User: The target is a sulfurtransferase TusA family protein from an Alkalilimnicola species.

Target sequence: MTRRGGMSHEYYLDLRGQRAPEPLLHTETYARQLCAGDSLLLELDDPDSLPGLEDWAGRHHCRLLIEPGQGDIRRVRLELDD

Starting minibinder: NSSEEETRRRLRELREIKERLVEKFEELQRREPSPQRERMFENLLEHFEEAVEERDADSAERIVNLMEIVVQ

Modelled complex:
Amino acid sequence: MTRRGGMSHEYYLDLRGQRAPEPLLHTETYARQLCAGDSLLLELDDPDSLPGLEDWAGRHHCRLLIEPGQGDIRRVRLELDD
Amino acid sequence: NSSEEETRRRLRELREIKERLVEKFEELQRREPSPQRERMFENLLEHFEEAVEERDADSAERIVNLMEIVVQ
């Protein structure tokens, strides 16, 4: 397994309280600064934002994982492709 | 030689910018406290120091750009 050492980081973006399209716009702005191998953990409470994030991840070759949250909070992990 | 000196110079400049962003962050937190902003900025501070320790100026610069987004 060959990796570039020290390049992968897990970033966090708190989007709770925001409504579509704001979570997607912030995710795009943040992700533009990330490198291959990085991941971005999103917390959001707007279910209407999930389809846009899924579509964005597909277009940008990012793996999207939905993790358990509390109540209406969703934790979405984006893994940027190598 | 000159590549290593350039990296040191870039890292010094980025650290100076980070210090100013920390001051801006602290002022924002005093006027409008936000646990959300605090978690995001703390996460970025950890990664910035890791990038500096690894002498990765490109990553440090990208992290400074993210800090600017958080404190807008």

All structures and binding outcomes here are computed predictions, not measurements.

The first edit is Asn65→Tyr. The binder's Asn65, in helix 3, hydrogen-bonds to target Gln33. Is predicted binding stronger or weaker?

Reply: Much weaker. The binder no longer has a reliable placement. Tyrosine may be too bulky to reproduce the small amide's hydrogen bond. The starting design remains the current lead.

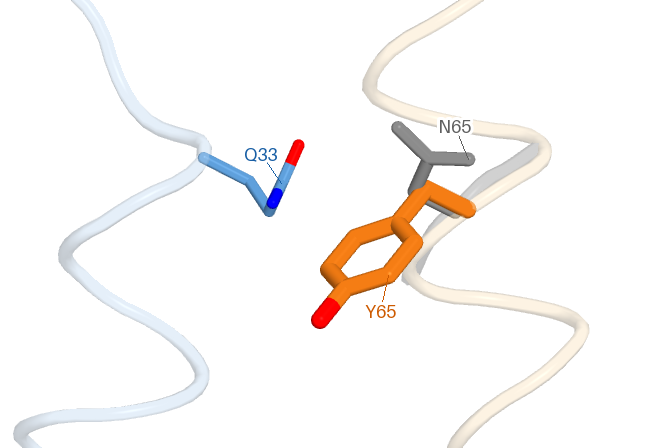
Asn65→Tyr overlaid on the earlier pose beside target Gln33, with the old side chain gray, the new one orange and the target blue. The close-ups each come from a single predicted structure, whose polar contacts are dashed; the text follows the consensus of the predictions, so the two can differ.

User: Next is Met40→Gln/His47→Pro, in helix 2. Met40 lies against target Tyr12, Leu13 and Asp14; His47 touches target His9 and Tyr11 and hydrogen-bonds to Glu10's backbone. Is this a predicted improvement or a regression?

Reply: A large improvement, and it becomes the current lead. Gln40 hydrogen-bonds to target Asp14's backbone, while Pro47 rests on target His9 and Tyr11. Binder Gln36 and Glu50 gain hydrogen bonds to target Arg16 and Met7's backbone, respectively. Binder Arg39 loses its polar bonds but escapes the like charge of target Arg16. Glutamine may suit the strand's exposed backbone, though neither edit can be credited alone.

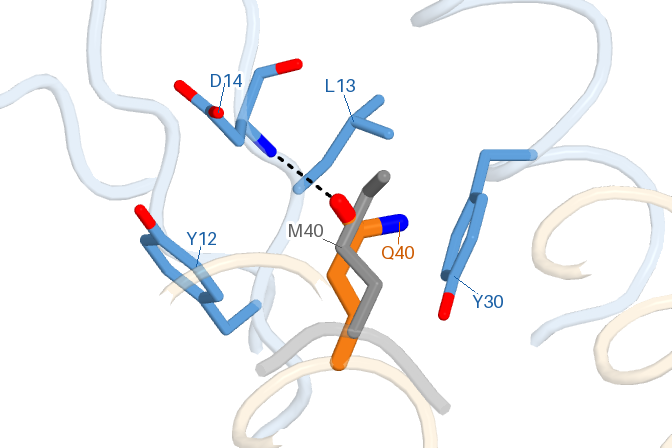
Met40→Gln with target Tyr12, Leu13, Asp14 and Tyr30.

User: Ser59→Lys changes a helix 3 residue that grazes target Arg3 and Arg4. Where is it predicted to stand against the current lead?

Reply: Behind. Lys59 only brushes target Met7 and His9, and binder Asp56 and Glu50 lose contact with target Arg4 and Gly6, respectively. The added positive charge may repel this arginine-bearing loop.

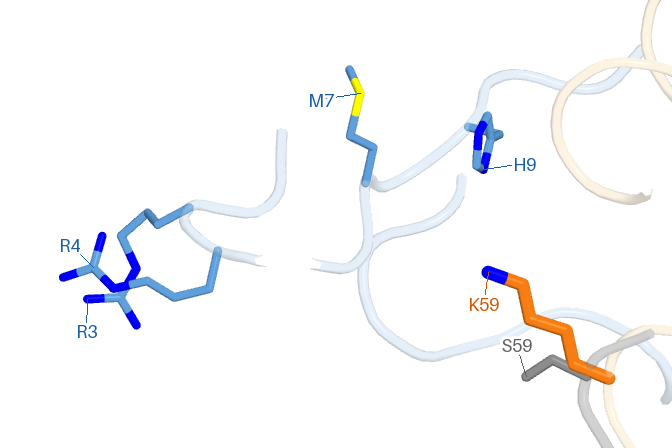
Ser59→Lys with target Arg3, Arg4, Met7 and His9.

User: Arg20→Glu alters a helix 1 residue with no lasting target contact. Should we expect stronger or weaker binding?

Reply: Neither; about equal. Glu20 also stays clear of the target, which probably makes the charge reversal harmless. It is not kept.

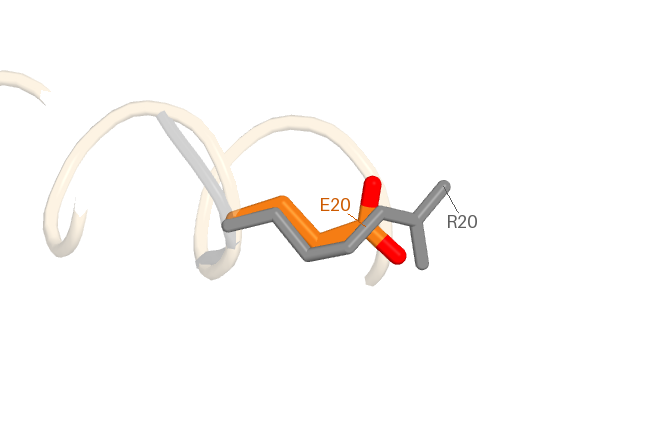
Arg20→Glu, with no target residue nearby.

User: In Gln40→Trp/Asp56→Trp, Gln40 hydrogen-bonds to target Asp14's backbone, and the binder's loop residue Asp56 to target Arg4's. Is the modelled result an improvement or a regression?

Reply: A severe regression, with no dependable bound arrangement. The large rings could disrupt either backbone bond, but their effects cannot be separated.

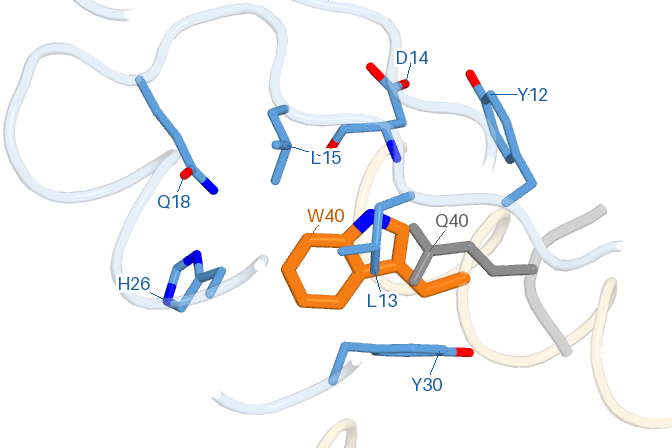
Gln40→Trp with target residues including Tyr12, Leu13, Asp14 and Tyr30.

User: Glu46→Asn alters a helix 2 residue resting on target His9. Where do the predictions place it?

Reply: Level with the current lead, which stays. Asn46 makes no persistent contact, suggesting that this touch on the histidine is dispensable.

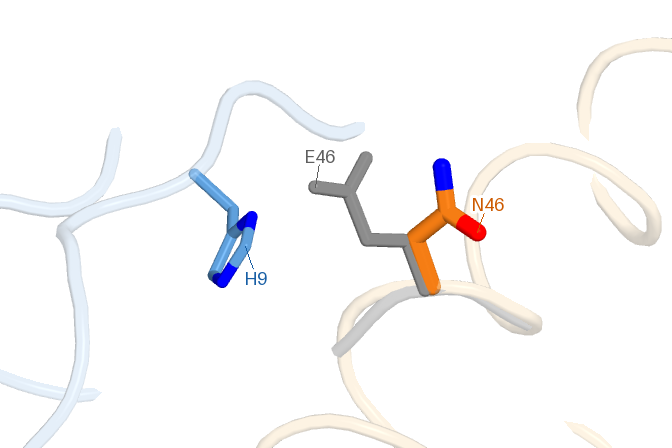
Glu46→Asn with target His9.

User: Consider Glu50→Tyr, in helix 2. Glu50 touches target Gly6 and hydrogen-bonds to target His9 and Met7's backbone. Is computed binding stronger or weaker?

Reply: Far weaker. Tyr50 merely leans on target Met7, while binder Glu54 and Asp56 let go of target Gly5 and Arg4. The carboxylate probably holds this loop where its neighbours can reach it.

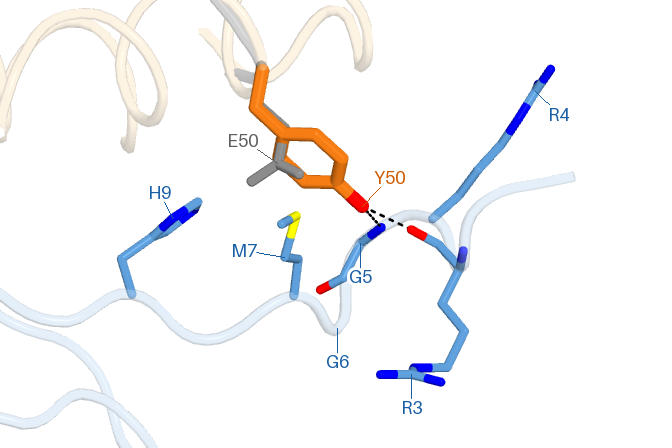
Glu50→Tyr with target Arg3 through Met7 and His9.

User: Gln40→Arg/Arg62→Met replaces the glutamine bonded to target Asp14's backbone and a helix 3 arginine touching target Met1 and Gln33. A predicted improvement or a regression?

Reply: A large regression, with the binder's position uncertain. Arginine may be too long to fit against the strand, although the edit at 62 could also be responsible.

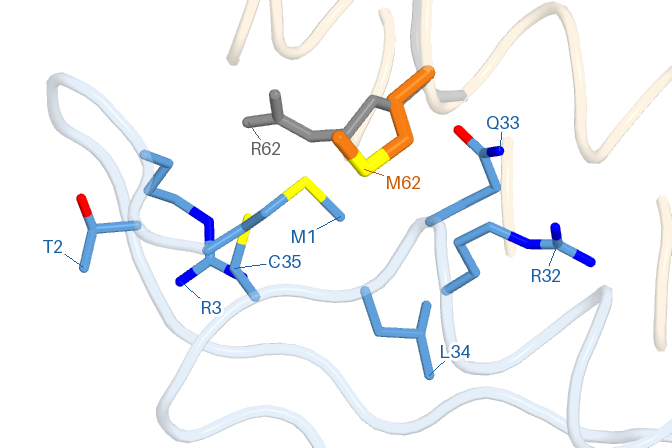
Arg62→Met overlaid on the earlier pose, with target residues including Met1 and Gln33.

User: Gln36→Ser shortens a helix 2 residue that contacts target Tyr12 and Asp14 and hydrogen-bonds to target Arg16. Where is this design expected to stand?

Reply: Ahead, and it becomes the current lead. Ser36 hydrogen-bonds to target Asp14, and binder Gln40 now also nestles against that aspartate. The short hydroxyl side chain may let the helix settle closer to the strand.

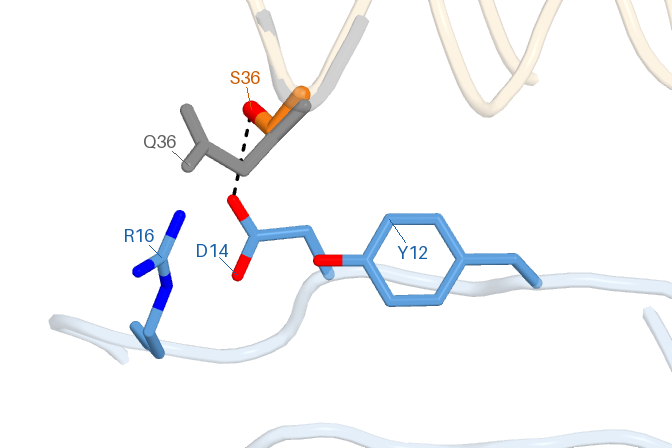
Gln36→Ser with target Tyr12, Asp14 and Arg16.

User: In Pro47→Leu/Asn65→Asp, the proline rests on target His9 and Tyr11, and the asparagine hydrogen-bonds to target Gln33. Is predicted binding stronger or weaker?

Reply: Much weaker. Leu47 keeps both neighbours, but Asp65 only grazes target Gln33. Binder Ser36 and Gln40 lose their hydrogen bonds to target Asp14, while binder Arg39 regains its polar bonds and again approaches target Arg16. Helix 2 may have shifted, through either edit or both.

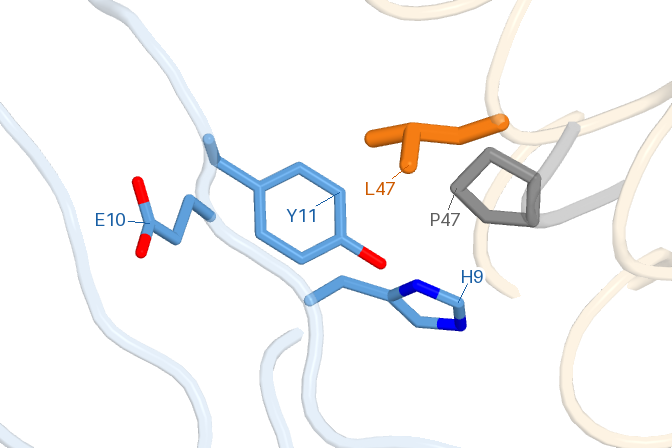
Pro47→Leu with target His9, Glu10 and Tyr11.

User: Leu44→Trp changes a helix 2 residue lying against target Tyr11. A modelled improvement or a regression?

Reply: A steep regression, and no trustworthy complex emerges. The space beside the tyrosine probably fits leucine but not an indole ring.

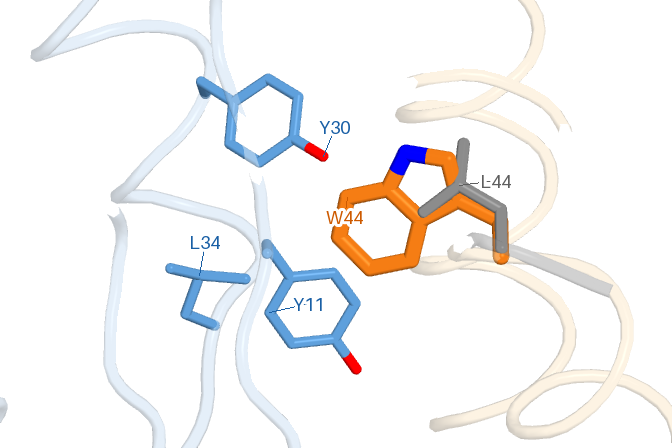
Leu44→Trp overlaid on the earlier pose, with target Tyr11, Tyr30 and Leu34.

User: Next is Arg39→Lys/Gln40→Leu, in helix 2. Both old residues touch target Tyr12, and Gln40 also engages target Leu13 and Asp14. Where do the predictions put it?

Reply: Far behind, without a settled binding mode. Leucine cannot supply glutamine's hydrogen bond, a plausible cause, though the lysine may contribute.

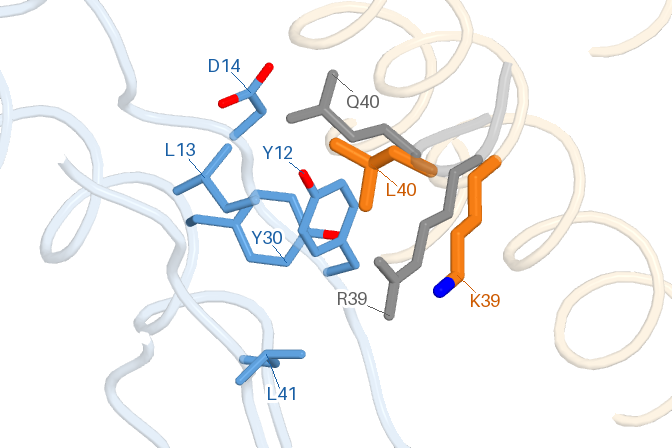
Arg39→Lys/Gln40→Leu overlaid on the earlier pose, with target residues including Tyr12, Leu13 and Asp14.

User: Glu68→Lys alters a helix 3 residue without a regular target partner. Is computed binding stronger or weaker?

Reply: About equal, so it is not kept. Lys68 finds no partner either, which likely explains the tolerance.

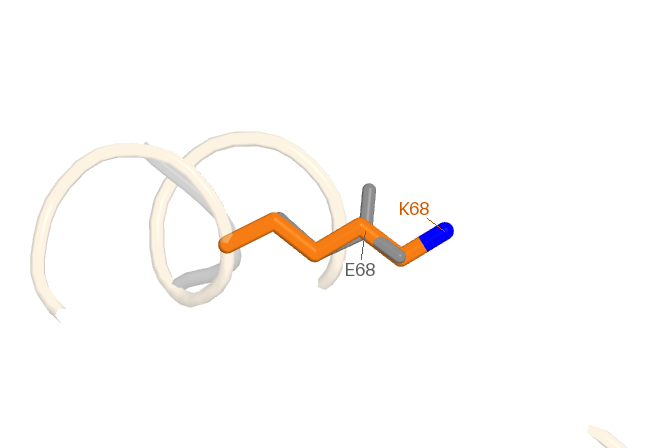
Glu68→Lys, with no target residue nearby.

User: In Ser36→Lys/Asn43→Phe, both in helix 2, Ser36 hydrogen-bonds to target Asp14 and Asn43 brushes target Glu10 and Tyr12. A predicted improvement or a regression?

Reply: A large regression. Phe43 covers target Glu10, Tyr11 and Tyr12, and binder Arg39 gains a salt bridge to target Glu43. However, Lys36 touches target Asp14 without the hydrogen bond, and binder Asp56 releases target Arg4. Either larger side chain might unseat the helix.

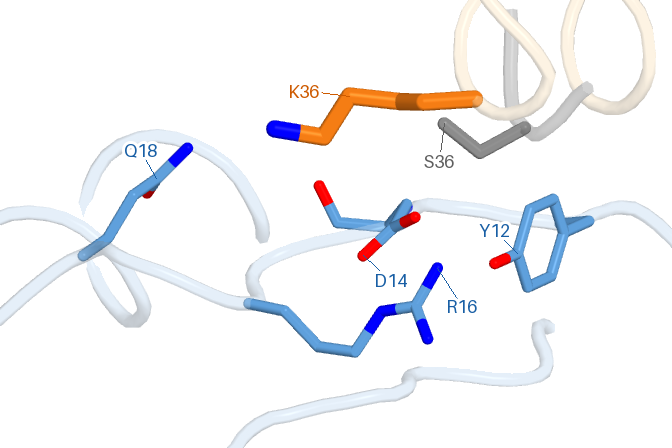
Ser36→Lys with target Tyr12, Asp14, Arg16 and Gln18.

User: Glu23→Ala changes a helix 1 residue with no sustained target contact. Where is it predicted to stand?

Reply: Level with the current lead, which stays. Ala23 likewise sits outside the interface, so little is presumably lost.

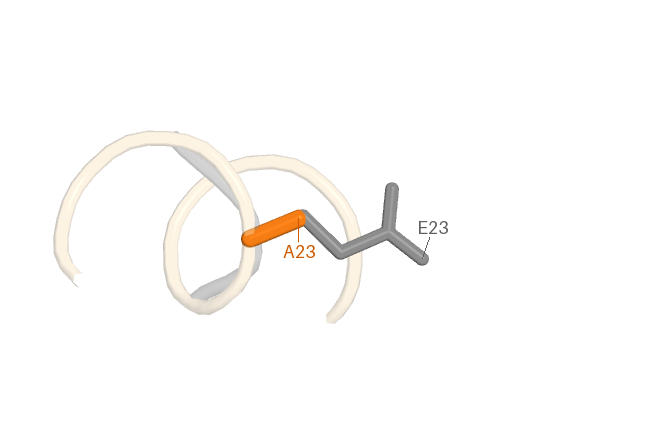
Glu23→Ala, with no target residue nearby.

User: Arg39→Asn replaces the arginine resting on target Tyr12. Should we expect stronger or weaker binding?

Reply: Far weaker. Asn39 still touches the tyrosine, and binder Glu54 loses target Gly5. These contacts do not explain so large a drop.

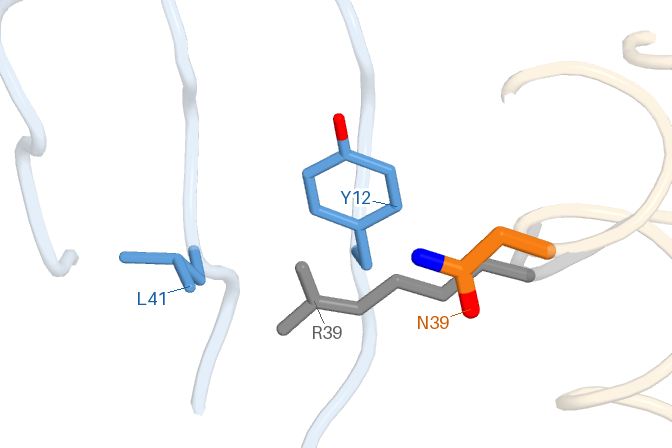
Arg39→Asn with target Tyr12 and Leu41.

User: Ile17→Gln is in helix 1, where the isoleucine has no lasting target contact. A computed improvement or a regression?

Reply: Neither; it performs on par and is not adopted. Gln17 also stays off the target, and the fold apparently tolerates it.

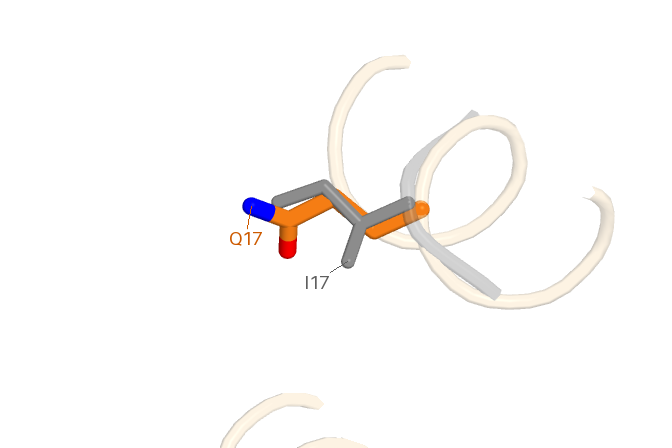
Ile17→Gln, with no target residue nearby.

User: Glu6→Arg/Glu68→Lys reverses charges in helices 1 and 3, where neither glutamate consistently meets the target. Where do the predictions place it?

Reply: Level, leaving the current lead unchanged. Neither new residue engages the target, so charge probably matters little here.

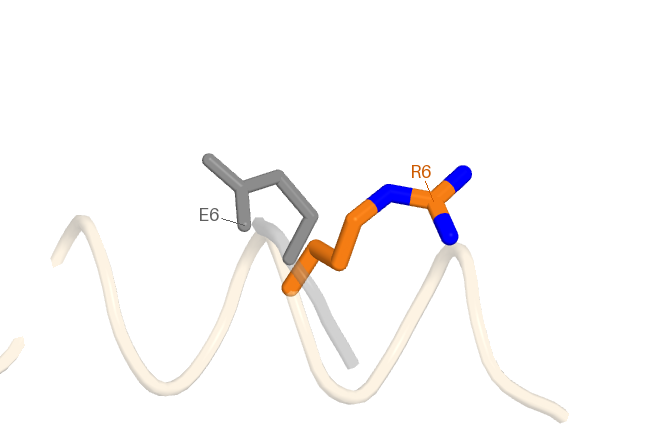
Glu6→Arg, with no target residue nearby.

User: Ile63→Met changes a helix 3 residue touching target Tyr11. Is modelled binding stronger or weaker?

Reply: About equal, and it is not kept. Met63 preserves that contact, though binder Leu66 loses target Tyr11 and binder Ile69 loses target Tyr30. A similarly sized hydrophobic residue seems sufficient.

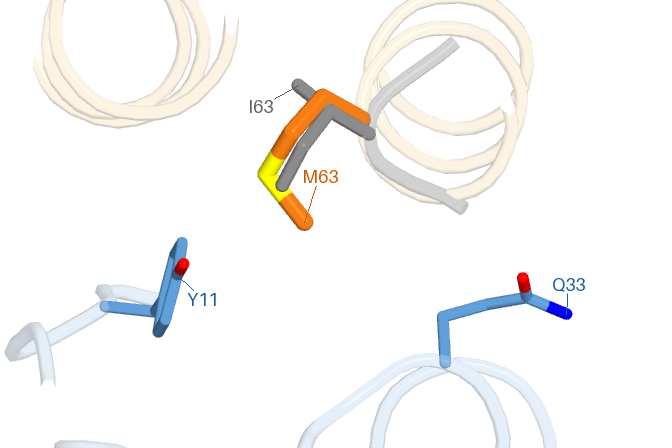
Ile63→Met with target Tyr11 and Gln33.

User: Which design is best overall?

Reply: Gln36→Ser/Met40→Gln/His47→Pro, predicted to bind far better than the start, with a confidently modelled interface.

Final sequence: NSSEEETRRRLRELREIKERLVEKFEELQRREPSPSRERQFENLLEPFEEAVEERDADSAERIVNLMEIVVQ

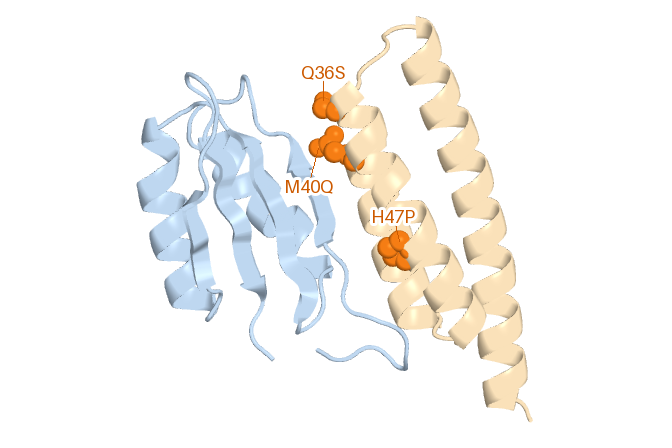
The final complex, with the target pale blue, the binder pale orange and the side chains of binder Ser36, Gln40 and Pro47 as orange spheres.

User: What does this target want from a binder?

Reply: The predictions favor helix 2 lying along the target's strand from Glu10 to Asp14, with hydrogen bonds at both ends. At one end, the binder's small hydroxyl at 36 and amide at 40 engage target Asp14. At the other, its acidic Glu50 and Asp56 hold the target's N-terminal loop. Between them, the predictions favor binder Arg39 against target Tyr12, and the modestly sized Leu44 and Pro47 against target Tyr11, although the benefits of Gln40 and Pro47 are seen only together.

On helix 3, they favor a small amide at 65 for target Gln33, and hydrophobic residues at 63, 66 and 69 across target Tyr11, Thr29 and Tyr30. They disfavor large aromatic rings at binder positions 44, 50 and 65, lysine at 59 and asparagine at 39. Every design replacing Gln40 also fares far worse, though each carries a second edit. Edits away from the interface leave predicted binding about the same.